# Shaping a minibinder against a fish galectin

Our target is a galectin from the fish Sinocyclocheilus rhinocerous, or possibly one domain of it. Galectins are a family of sugar-binding proteins.

Target sequence: MVCKSFTQSVPFNTPIQGGLQDGMSITVCGRVWPNADALEVNLQYGSDVILHFNPRYEGGSGFVVHNTNQKGVWGEEEREYKTPVPRGQAFALQILVTQESYKVTDTYKHRMPFSWVDHIYVFGKVELNLVAFQYLAVRNIY

The site is a face of β-strands, with the start of the chain on one side and a short helical stretch near the chain's end on the other. Against it we place a helical minibinder of 93 residues.

Starting design: GIKEKLEELIKEVEEGIKKSKIVKELNEFLLKIAEKAVKILKEYGVDVEKYTALITVLAGKLEAPPGRPLTQEEKAEILQKKKIALEVLIEMV

Folding the sequences together gives this model.
């Protein structure tokens, strides 16, 4: 039995000052509600969605849709038919920024510059415990 | 078991943050906490790579002007971040 000491309000919006940088990681921790239909984690540039991370559950075990919305137009979806954030479970999601792509469970090549990201948005039936930023991945501990 | 060991680590984090006076001391301490978390996971046969996101949060370095004392507000924010990361780890293991 774990009593979590902190929860963020959802919808969650927070600015990312100075944009993202190569080697930066974003960690999102929480728990997906058992009855969630979907949730989203967006890296945004104003109203544009640079990275859309969109788990959808549709009565099943879940899958992820990635996309980009540029000037109101969605691009081509990239789908992964499993999710790192299962319904009803605690999760710790990492989004790693590299020169070529975002790395989540899969790889999503940059369609817009990652340096343009100015905020993160989280929405859905999710208990959100933490959104944290690290400028360099720590690899020596493993 | 593993959950009790990780709960003990939360208490260590609380005490270590209270004792730290400057960012350098706190960063050294927090790295040791992350190392202990990995050691605990390994001792119980847990795949550490499964929890990379949480270990990264625990090991994350703090940036502040060199030499100035940490404020109580900075310590409270740091404690909240590290404590919740460990609490999520406990829930997931």
């Amino acid at each position: 039995m774990v009593c979590k000491s902190f929860t963020q309000s959802v919808p969650f919006n927070t600015p990312i000052q100075g944009g993202l940088q190569d080697g930066m990681s974003i960690t999102v921790c929480g728990r997906v509600w058992p009855n969630a239909d979907a949730l989203e984690v967006n890296l945004q540039y104003g109203s544009d969605v640079i990275l859309h991370f969109n788990p959808r559950y549709e009565g099943g075990s879940g899958f992820v849709v990635h996309n980009t919305n540029q000037k109101g137009v969605w691009g081509e979806e990239e789908r992964e038919y499993k999710t790192p954030v299962p319904r009803g479970q605690a999760f710790a999601l990492q989004i790693l920024v590299t020169q070529e792509s975002y790395k989540v469970t899969d790889t999503y090549k940059h369609r817009m510059p990652f340096s343009w990201v100015d905020h993160i948005y989280v929405f859905g039936k999710v208990e959100l415990n933490l959104v944290a930023f690290q400028y360099l991945a720590v690899r020596n501990i493993y | 078991g593993i959950k009790e060991k990780l709960e003990e680590l939360i208490k260590e984090v609380e005490e270590g943050i209270k004792k730290s006076k400057i960012v350098k001391e706190l960063n050294e301490f927090l790295l040791k906490i992350a190392e202990k978390a990995v050691k605990i996971l390994k001792e119980y046969g847990v795949d550490v790579e499964k929890y990379t996101a949480l270990i990264t949060v625990l090991a994350g370095k703090l940036e502040a002007p060199p030499g100035r004392p940490l404020t109580q507000e900075e310590k409270a924010e740091i404690l909240q971040k590290k404590k919740i990361a460990l609490e999520v780890l406990i829930e997931m293991v």

The binder's helix 2 lies against the target's Ile141. Helix 3 crosses the strands at the target's Thr27, Ala92 and Gln94, while helix 4 runs past its Phe6, Leu130, Cys29 and Arg31.

All structures here are computed, and every verdict on binding rests on a predicted score for the interface, not a measurement. A script picks the mutations, always in the binder, and we compare each mutant with the best design so far.

## Glu87Ala and Glu91Tyr

We begin in helix 4. Glu87 hydrogen-bonds to the target's Ser5, and Glu91 forms salt bridges with its Lys4 and Arg31.

The mutant is a much poorer predicted binder, so we keep the starting design. Ala87 hardly reaches the target. Tyr91 hydrogen-bonds to the target's Arg31 but carries no charge. Removing two acids beside a basic patch is a likely cost, though we cannot divide it between them.

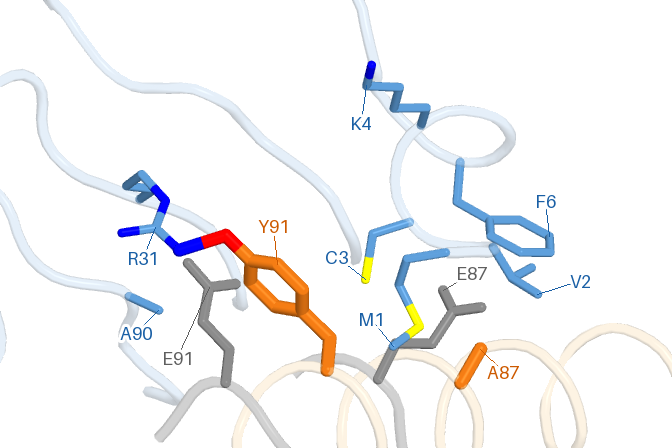
Glu91Tyr and Glu87Ala near the target's Lys4 and Arg31, with old side chains gray, new ones orange and target residues blue. In every panel, a dashed line is a polar contact in that particular model; the text counts only contacts that most of the models share.

## Leu54Gln and Glu87Asp

Leu54, in helix 3, rests on the target's Ala92. Glu87 reaches its Lys4 and Ser5.

This pair is predicted to impair binding severely, and we drop it. Gln54 still meets the target's Ala92, but puts a polar amide against a methyl group. Asp87 keeps its charge, yet loses the hydrogen bonds to the target's Ser5 and lies against Val2 and Cys3 instead. Either change could be responsible.

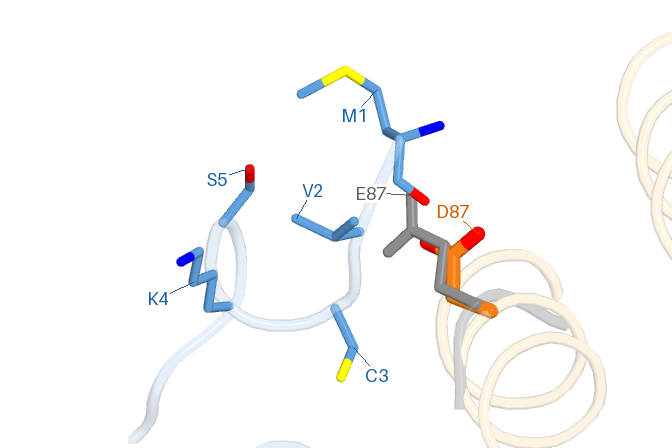
Glu87Asp beside the target's Val2, Cys3, Lys4 and Ser5.

## Leu31Glu and Glu35Lys

In helix 2, Leu31 and Glu35 both lean on the target's Ile141.

The mutant comes out ahead in the prediction and becomes the best design so far. Glu31 makes a hydrogen bond to the target's Asn140. Lys35 stays on its Ile141, which the binder's Ala34 and Ala59 now touch too. Adding a polar partner while keeping the isoleucine covered may explain the gain, but the credit belongs to the pair.

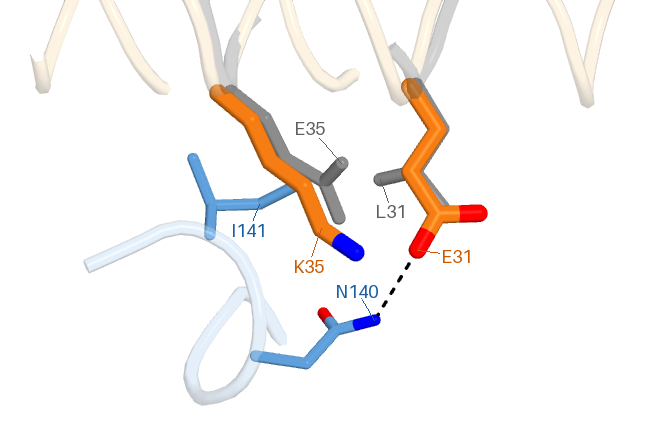
Leu31Glu and Glu35Lys with the target's Asn140 and Ile141.

## Ala53Arg, Leu54Val and Val57Ile

These sit together on helix 3. Ala53 contacts the target's Ala92 and Gln94, Leu54 its Ala92, and Val57 its Thr27 and Leu130.

The combination is computed to be strongly unfavorable and is discarded. The binder has no reliable predicted placement, so we cannot read new contacts. Perhaps arginine is too large for a spot where alanine lies close to the sheet, but the other mutations may contribute.

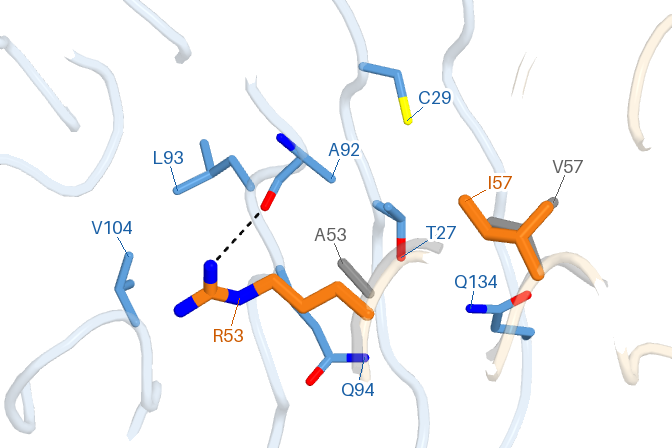
Ala53Arg and Val57Ile with the target's Thr27, Ala92 and Gln94.

## Glu31Tyr, Val57Ile and Lys83His

Glu31 holds the hydrogen bond to the target's Asn140. Val57 sits on the target's Thr27 and Leu130, and Lys83, in helix 4, touches its Ser5.

By the score, this mutant is far inferior, and we leave it. Tyr31 trades the hydrogen bond for contact with the target's Ile141. Ile57 shifts from the target's Leu130 to Ala132, and His83 finds no lasting partner. The extra methyl at 57 may disturb a close fit, though the other losses could matter as much.

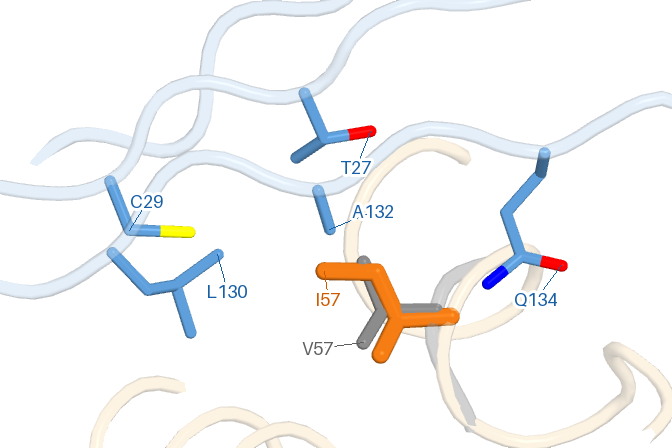
Val57Ile among the target's Thr27, Leu130 and Ala132.

## Val48Leu and Thr56Ser

Both lie in helix 3. Val48 touches the target's Tyr142, while Thr56 hydrogen-bonds to its Gln94 and rests against Gln134.

Predicted binding is essentially unchanged, so neither mutation is adopted. Both new residues keep the old partners. Serine retains the hydroxyl, which suggests that threonine's methyl is dispensable. Some contacts of the binder's Glu87 also disappear while others form elsewhere, with no net effect.

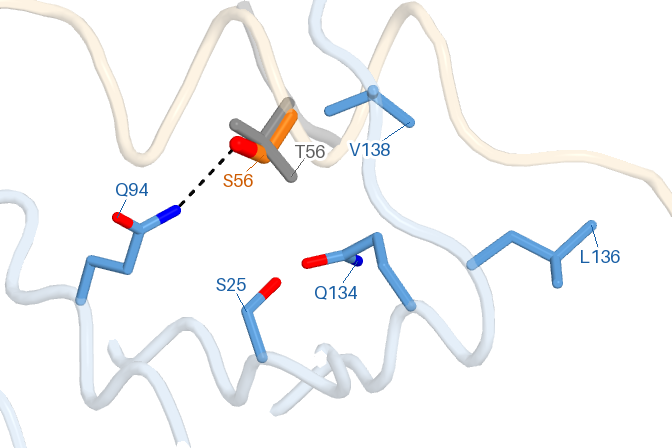
Thr56Ser beside the target's Gln94 and Gln134.

## Ile55Met and Lys81Leu

Ile55, in helix 3, lies against the target's Tyr142. Lys81, in helix 4, lies against its Leu130.

The mutant falls behind in the prediction and is set aside. Met55 moves to the target's Ile141, and the binder's Lys35 loses contact with that residue. Leu81 keeps the target's Leu130 and adds its Lys4 and Phe6. That looks like good hydrophobic packing, so the contacts offer no clear explanation.

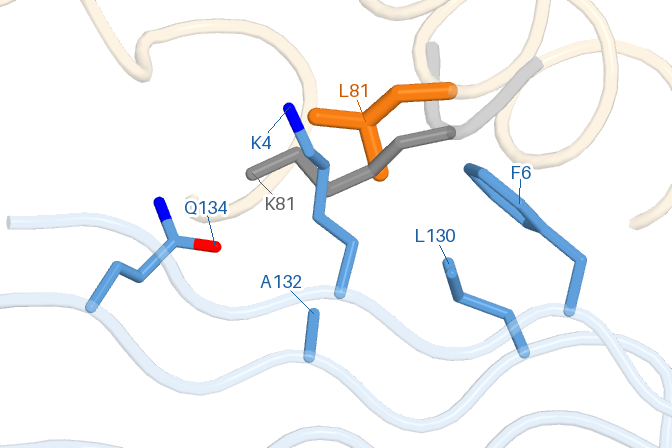
Lys81Leu near the target's Lys4, Phe6 and Leu130.

## Glu31Gly, Val57Ala and Ile90Met

Glu31 pairs with the target's Asn140, and Val57 spans its Thr27 and Leu130. Ile90, late in helix 4, touches its Val2.

Together these give a poorer predicted binder, which we do not keep. Gly31 and Met90 make no consistent contact, and Ala57 reaches only the target's Thr27. Thinner packing and the missing hydrogen bond probably add up, and glycine may also loosen helix 2.

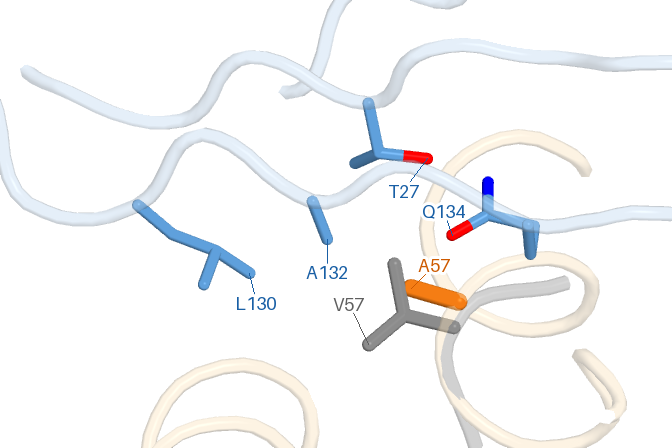
Val57Ala with the target's Thr27 and Leu130.

## Lys42Arg and Ile84Val

Lys42, in helix 2, only grazes the target's Tyr142. Ile84, in helix 4, fits against its Phe6, Asn129 and Leu130.

The score shows no real difference, and the best design so far stands. Arg42 settles on the target's Tyr142, while the shorter Val84 keeps only Asn129. A gain may offset a loss, or neither may matter much.

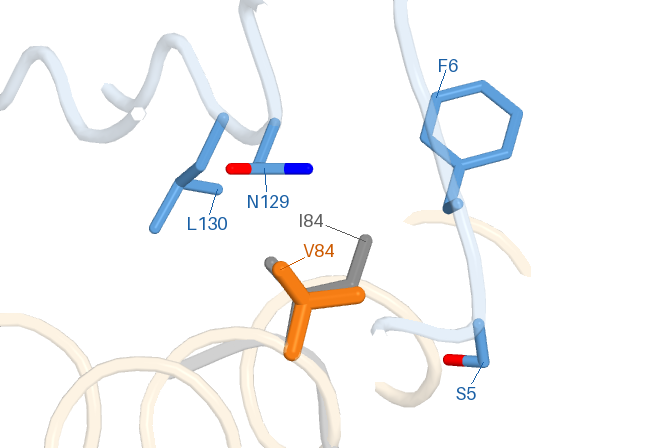
Ile84Val near the target's Phe6, Asn129 and Leu130.

## Lys81Gln and Met92His

In helix 4, Lys81 contacts the target's Leu130, and Met92 covers its Ala90 and Phe91.

These mutations are predicted to impair binding greatly and are not carried forward. Yet Gln81 adds contact with the target's Ala132 and a hydrogen bond to its Val131 backbone, and His92 keeps methionine's partners. A polar ring may suit that nonpolar spot poorly, but the contacts alone do not account for so large a drop.

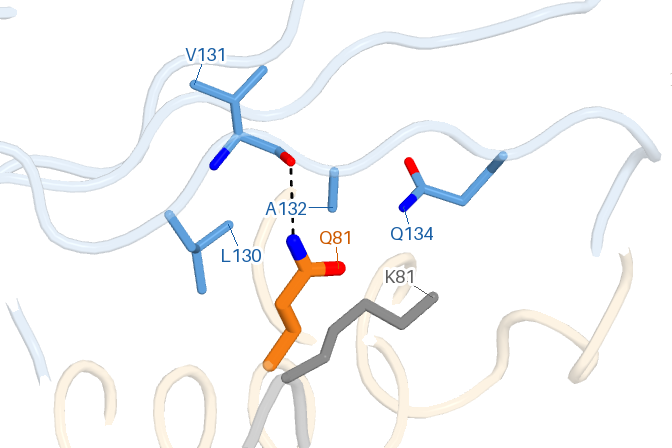
Lys81Gln beside the target's Leu130, Val131 and Ala132.

## Ala34Lys, Lys35Ala and Ile90Thr

Ala34 and Lys35 both touch the target's Ile141 from helix 2. Ile90 touches its Val2.

The mutant comes out level in the prediction, so we make no change. Lys34 hydrogen-bonds to the backbone of the target's Ile141, Ala35 loses touch, and Thr90 stays on the target's Val2. This edge seems to accept more than one arrangement, with one lysine perhaps standing in for the other.

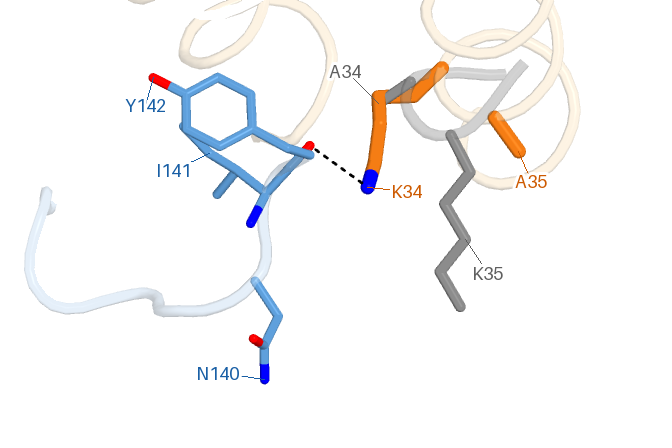
Ala34Lys and Lys35Ala by the target's Asn140, Ile141 and Tyr142.

## Gly1Ser, Val13Ala and Val88Phe

Gly1, at the binder's tip, and Val13, in helix 1, have no regular contact with the target. Val88, in helix 4, touches the target's Cys29.

This set is computed to be favorable, and all three mutations enter the best design so far. Ser1 and Ala13 remain off the interface. Phe88 spreads over the target's Cys29, Gly30, Arg31, Ala90 and Asn129. The ring likely fills space that valine leaves open, although indirect effects of the other two are possible.

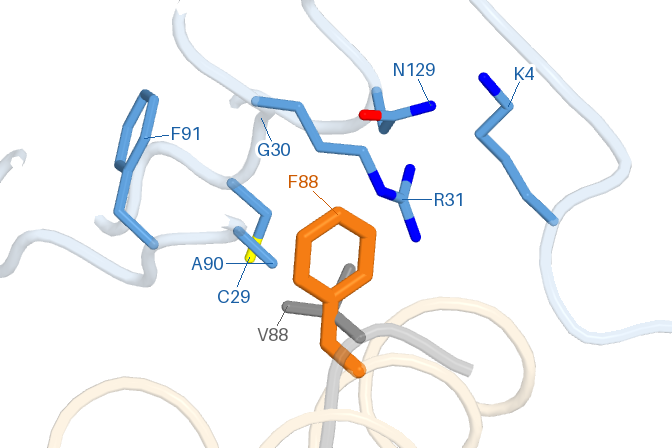
Val88Phe over the target's Cys29, Gly30, Arg31, Ala90 and Asn129.

## Lys35Ser, Gln80Lys and Phe88Val

Lys35 now lies against the target's Asn140 and Ile141. Gln80, in helix 4, touches the target's Phe6, and Phe88 covers the patch around its Cys29.

The result is inferior by the score, and we pass it over. Lys80 keeps its neighbor, but Ser35 scarcely reaches the target's Ile141, and Val88 only brushes its Cys29 and Phe91. Lost packing at both ends of the site is the likely reason.

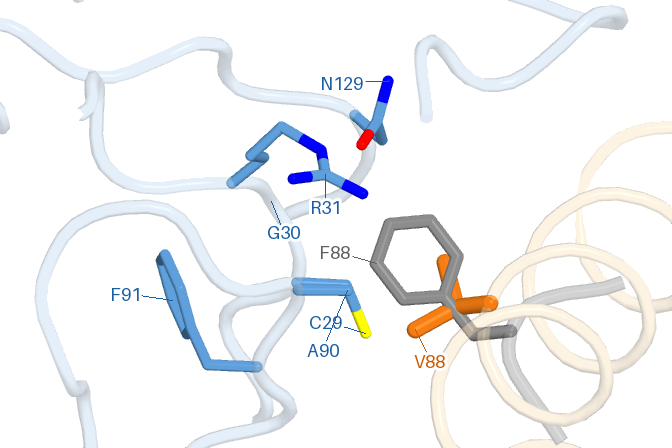
Phe88Val near the target's Cys29, Arg31 and Phe91.

## Leu54Glu and Glu63Asn

Leu54 sits on the target's Ala92. Glu63, in the loop after helix 3, touches its Tyr135.

The mutant lands far behind in the prediction and is dropped. Glu54 stays on the target's Ala92, Asn63 loses its contact, and the binder's Ala53 loses a backbone hydrogen bond to the target's Thr27. Pressing a charge against a nonpolar surface is plausibly the main cost.

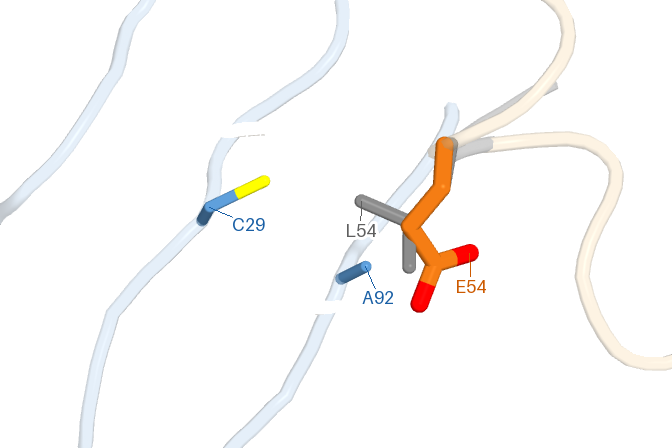
Leu54Glu with the target's Cys29 and Ala92.

## Val38Ile, Phe88Ile and Met92Glu

Val38, in helix 2, contacts the target's Ile141 and Tyr142. Phe88 lies across its Cys29 patch, and Met92 on its Ala90 and Phe91.

We get a far poorer predicted binder and keep none of these. Ile38 preserves its partners, but Ile88 retains only the target's Cys29, and Glu92 hardly meets its Ala90. Helix 4 appears to lose much of its nonpolar grip.

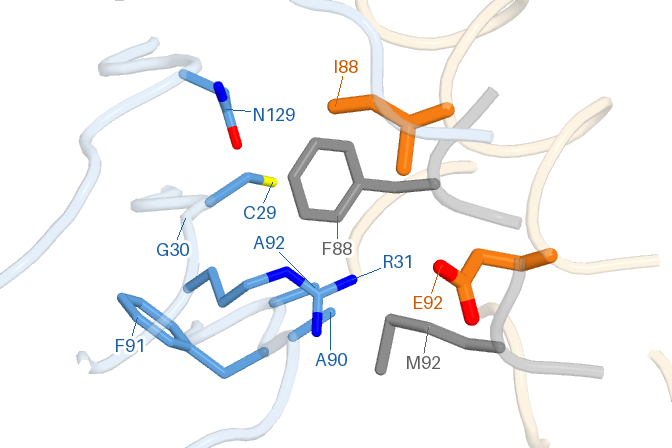
Phe88Ile and Met92Glu by the target's Cys29, Ala90 and Phe91.

## Glu63Gln and Phe88Val

Glu63 rests against the target's Tyr135, and Phe88 reaches from its Cys29 to Arg31 and Asn129.

The pair is computed to be unfavorable, so we retain both old residues. Gln63 makes no stable contact, and Val88 touches only the target's Cys29. Phe88Val has now accompanied a decline with different companions, which supports a role for the ring without isolating it.

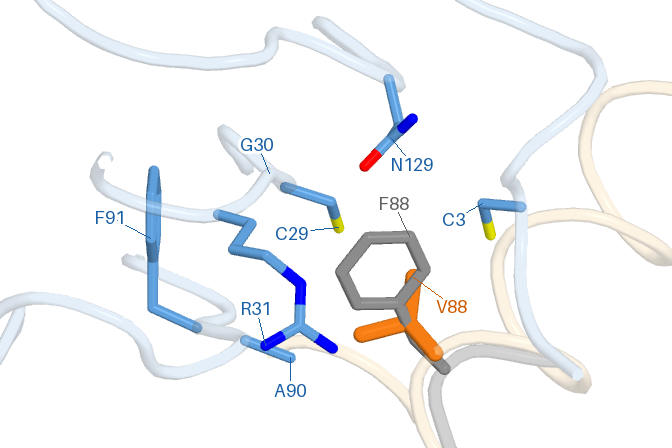
Phe88Val with the target's Cys29, Gly30, Arg31 and Ala90.

## Glu31Leu, Leu54Phe and Glu91Val

Glu31 hydrogen-bonds to the target's Asn140 and touches its Ile141. Leu54 meets the target's Ala92, and Glu91 forms a salt bridge with its Arg31.

This mutant is predicted to impair binding sharply and is not kept. Leu31 holds only the target's Ile141, and Val91 loses the salt bridge. Phe54 adds the target's Cys29, but the binder's Ala53 loses its hold on the target's Thr27 and Ala92. Lost polar pairings and crowding by the ring could both contribute.

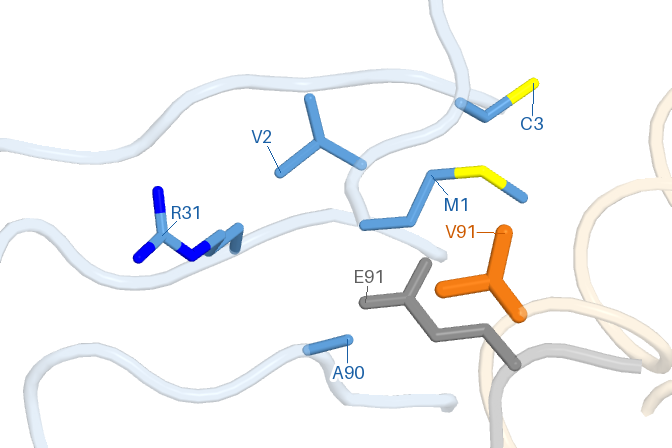
Glu91Val near the target's Cys3, Arg31 and Ala90.

## What this target wants

The overall best design carries Gly1Ser, Val13Ala, Leu31Glu, Glu35Lys and Val88Phe. It is a far better predicted binder than the start, with a confidently modelled interface.

Final design: SIKEKLEELIKEAEEGIKKSKIVKELNEFLEKIAKKAVKILKEYGVDVEKYTALITVLAGKLEAPPGRPLTQEEKAEILQKKKIALEFLIEMV

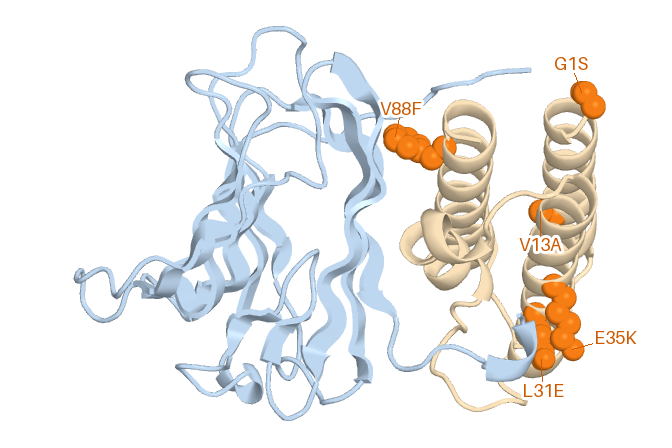
The final complex, with the target pale blue, the binder pale orange and side chains that differ from the start as orange spheres.

Since the mutations come in groups, each position's preference is an inference. In helix 4, the predictions favor a broad aromatic side chain at 88, over the target's Cys29 and Gly30. They also favor methionine at 92 against the target's Ala90 and Phe91, and glutamate at 91 facing its Arg31. Glu87 and Lys81 are worth keeping, though their contacts explain less.

In helix 3, they favor a close, nonpolar fit to the target's strands through Ala53, Leu54 and Val57, with a hydroxyl at 56 for the target's Gln94. In helix 2, they favor glutamate at 31 for the target's Asn140, with nearby side chains covering its Ile141 and Tyr142. Conservative swaps at binder positions 42, 48, 56 and 84 appear tolerated.

The predictions argue against polar residues at 54 or 92, extra bulk at 53, 54 or 57, a smaller side chain at 57 or 88, and loss of the acid at 31 or 91.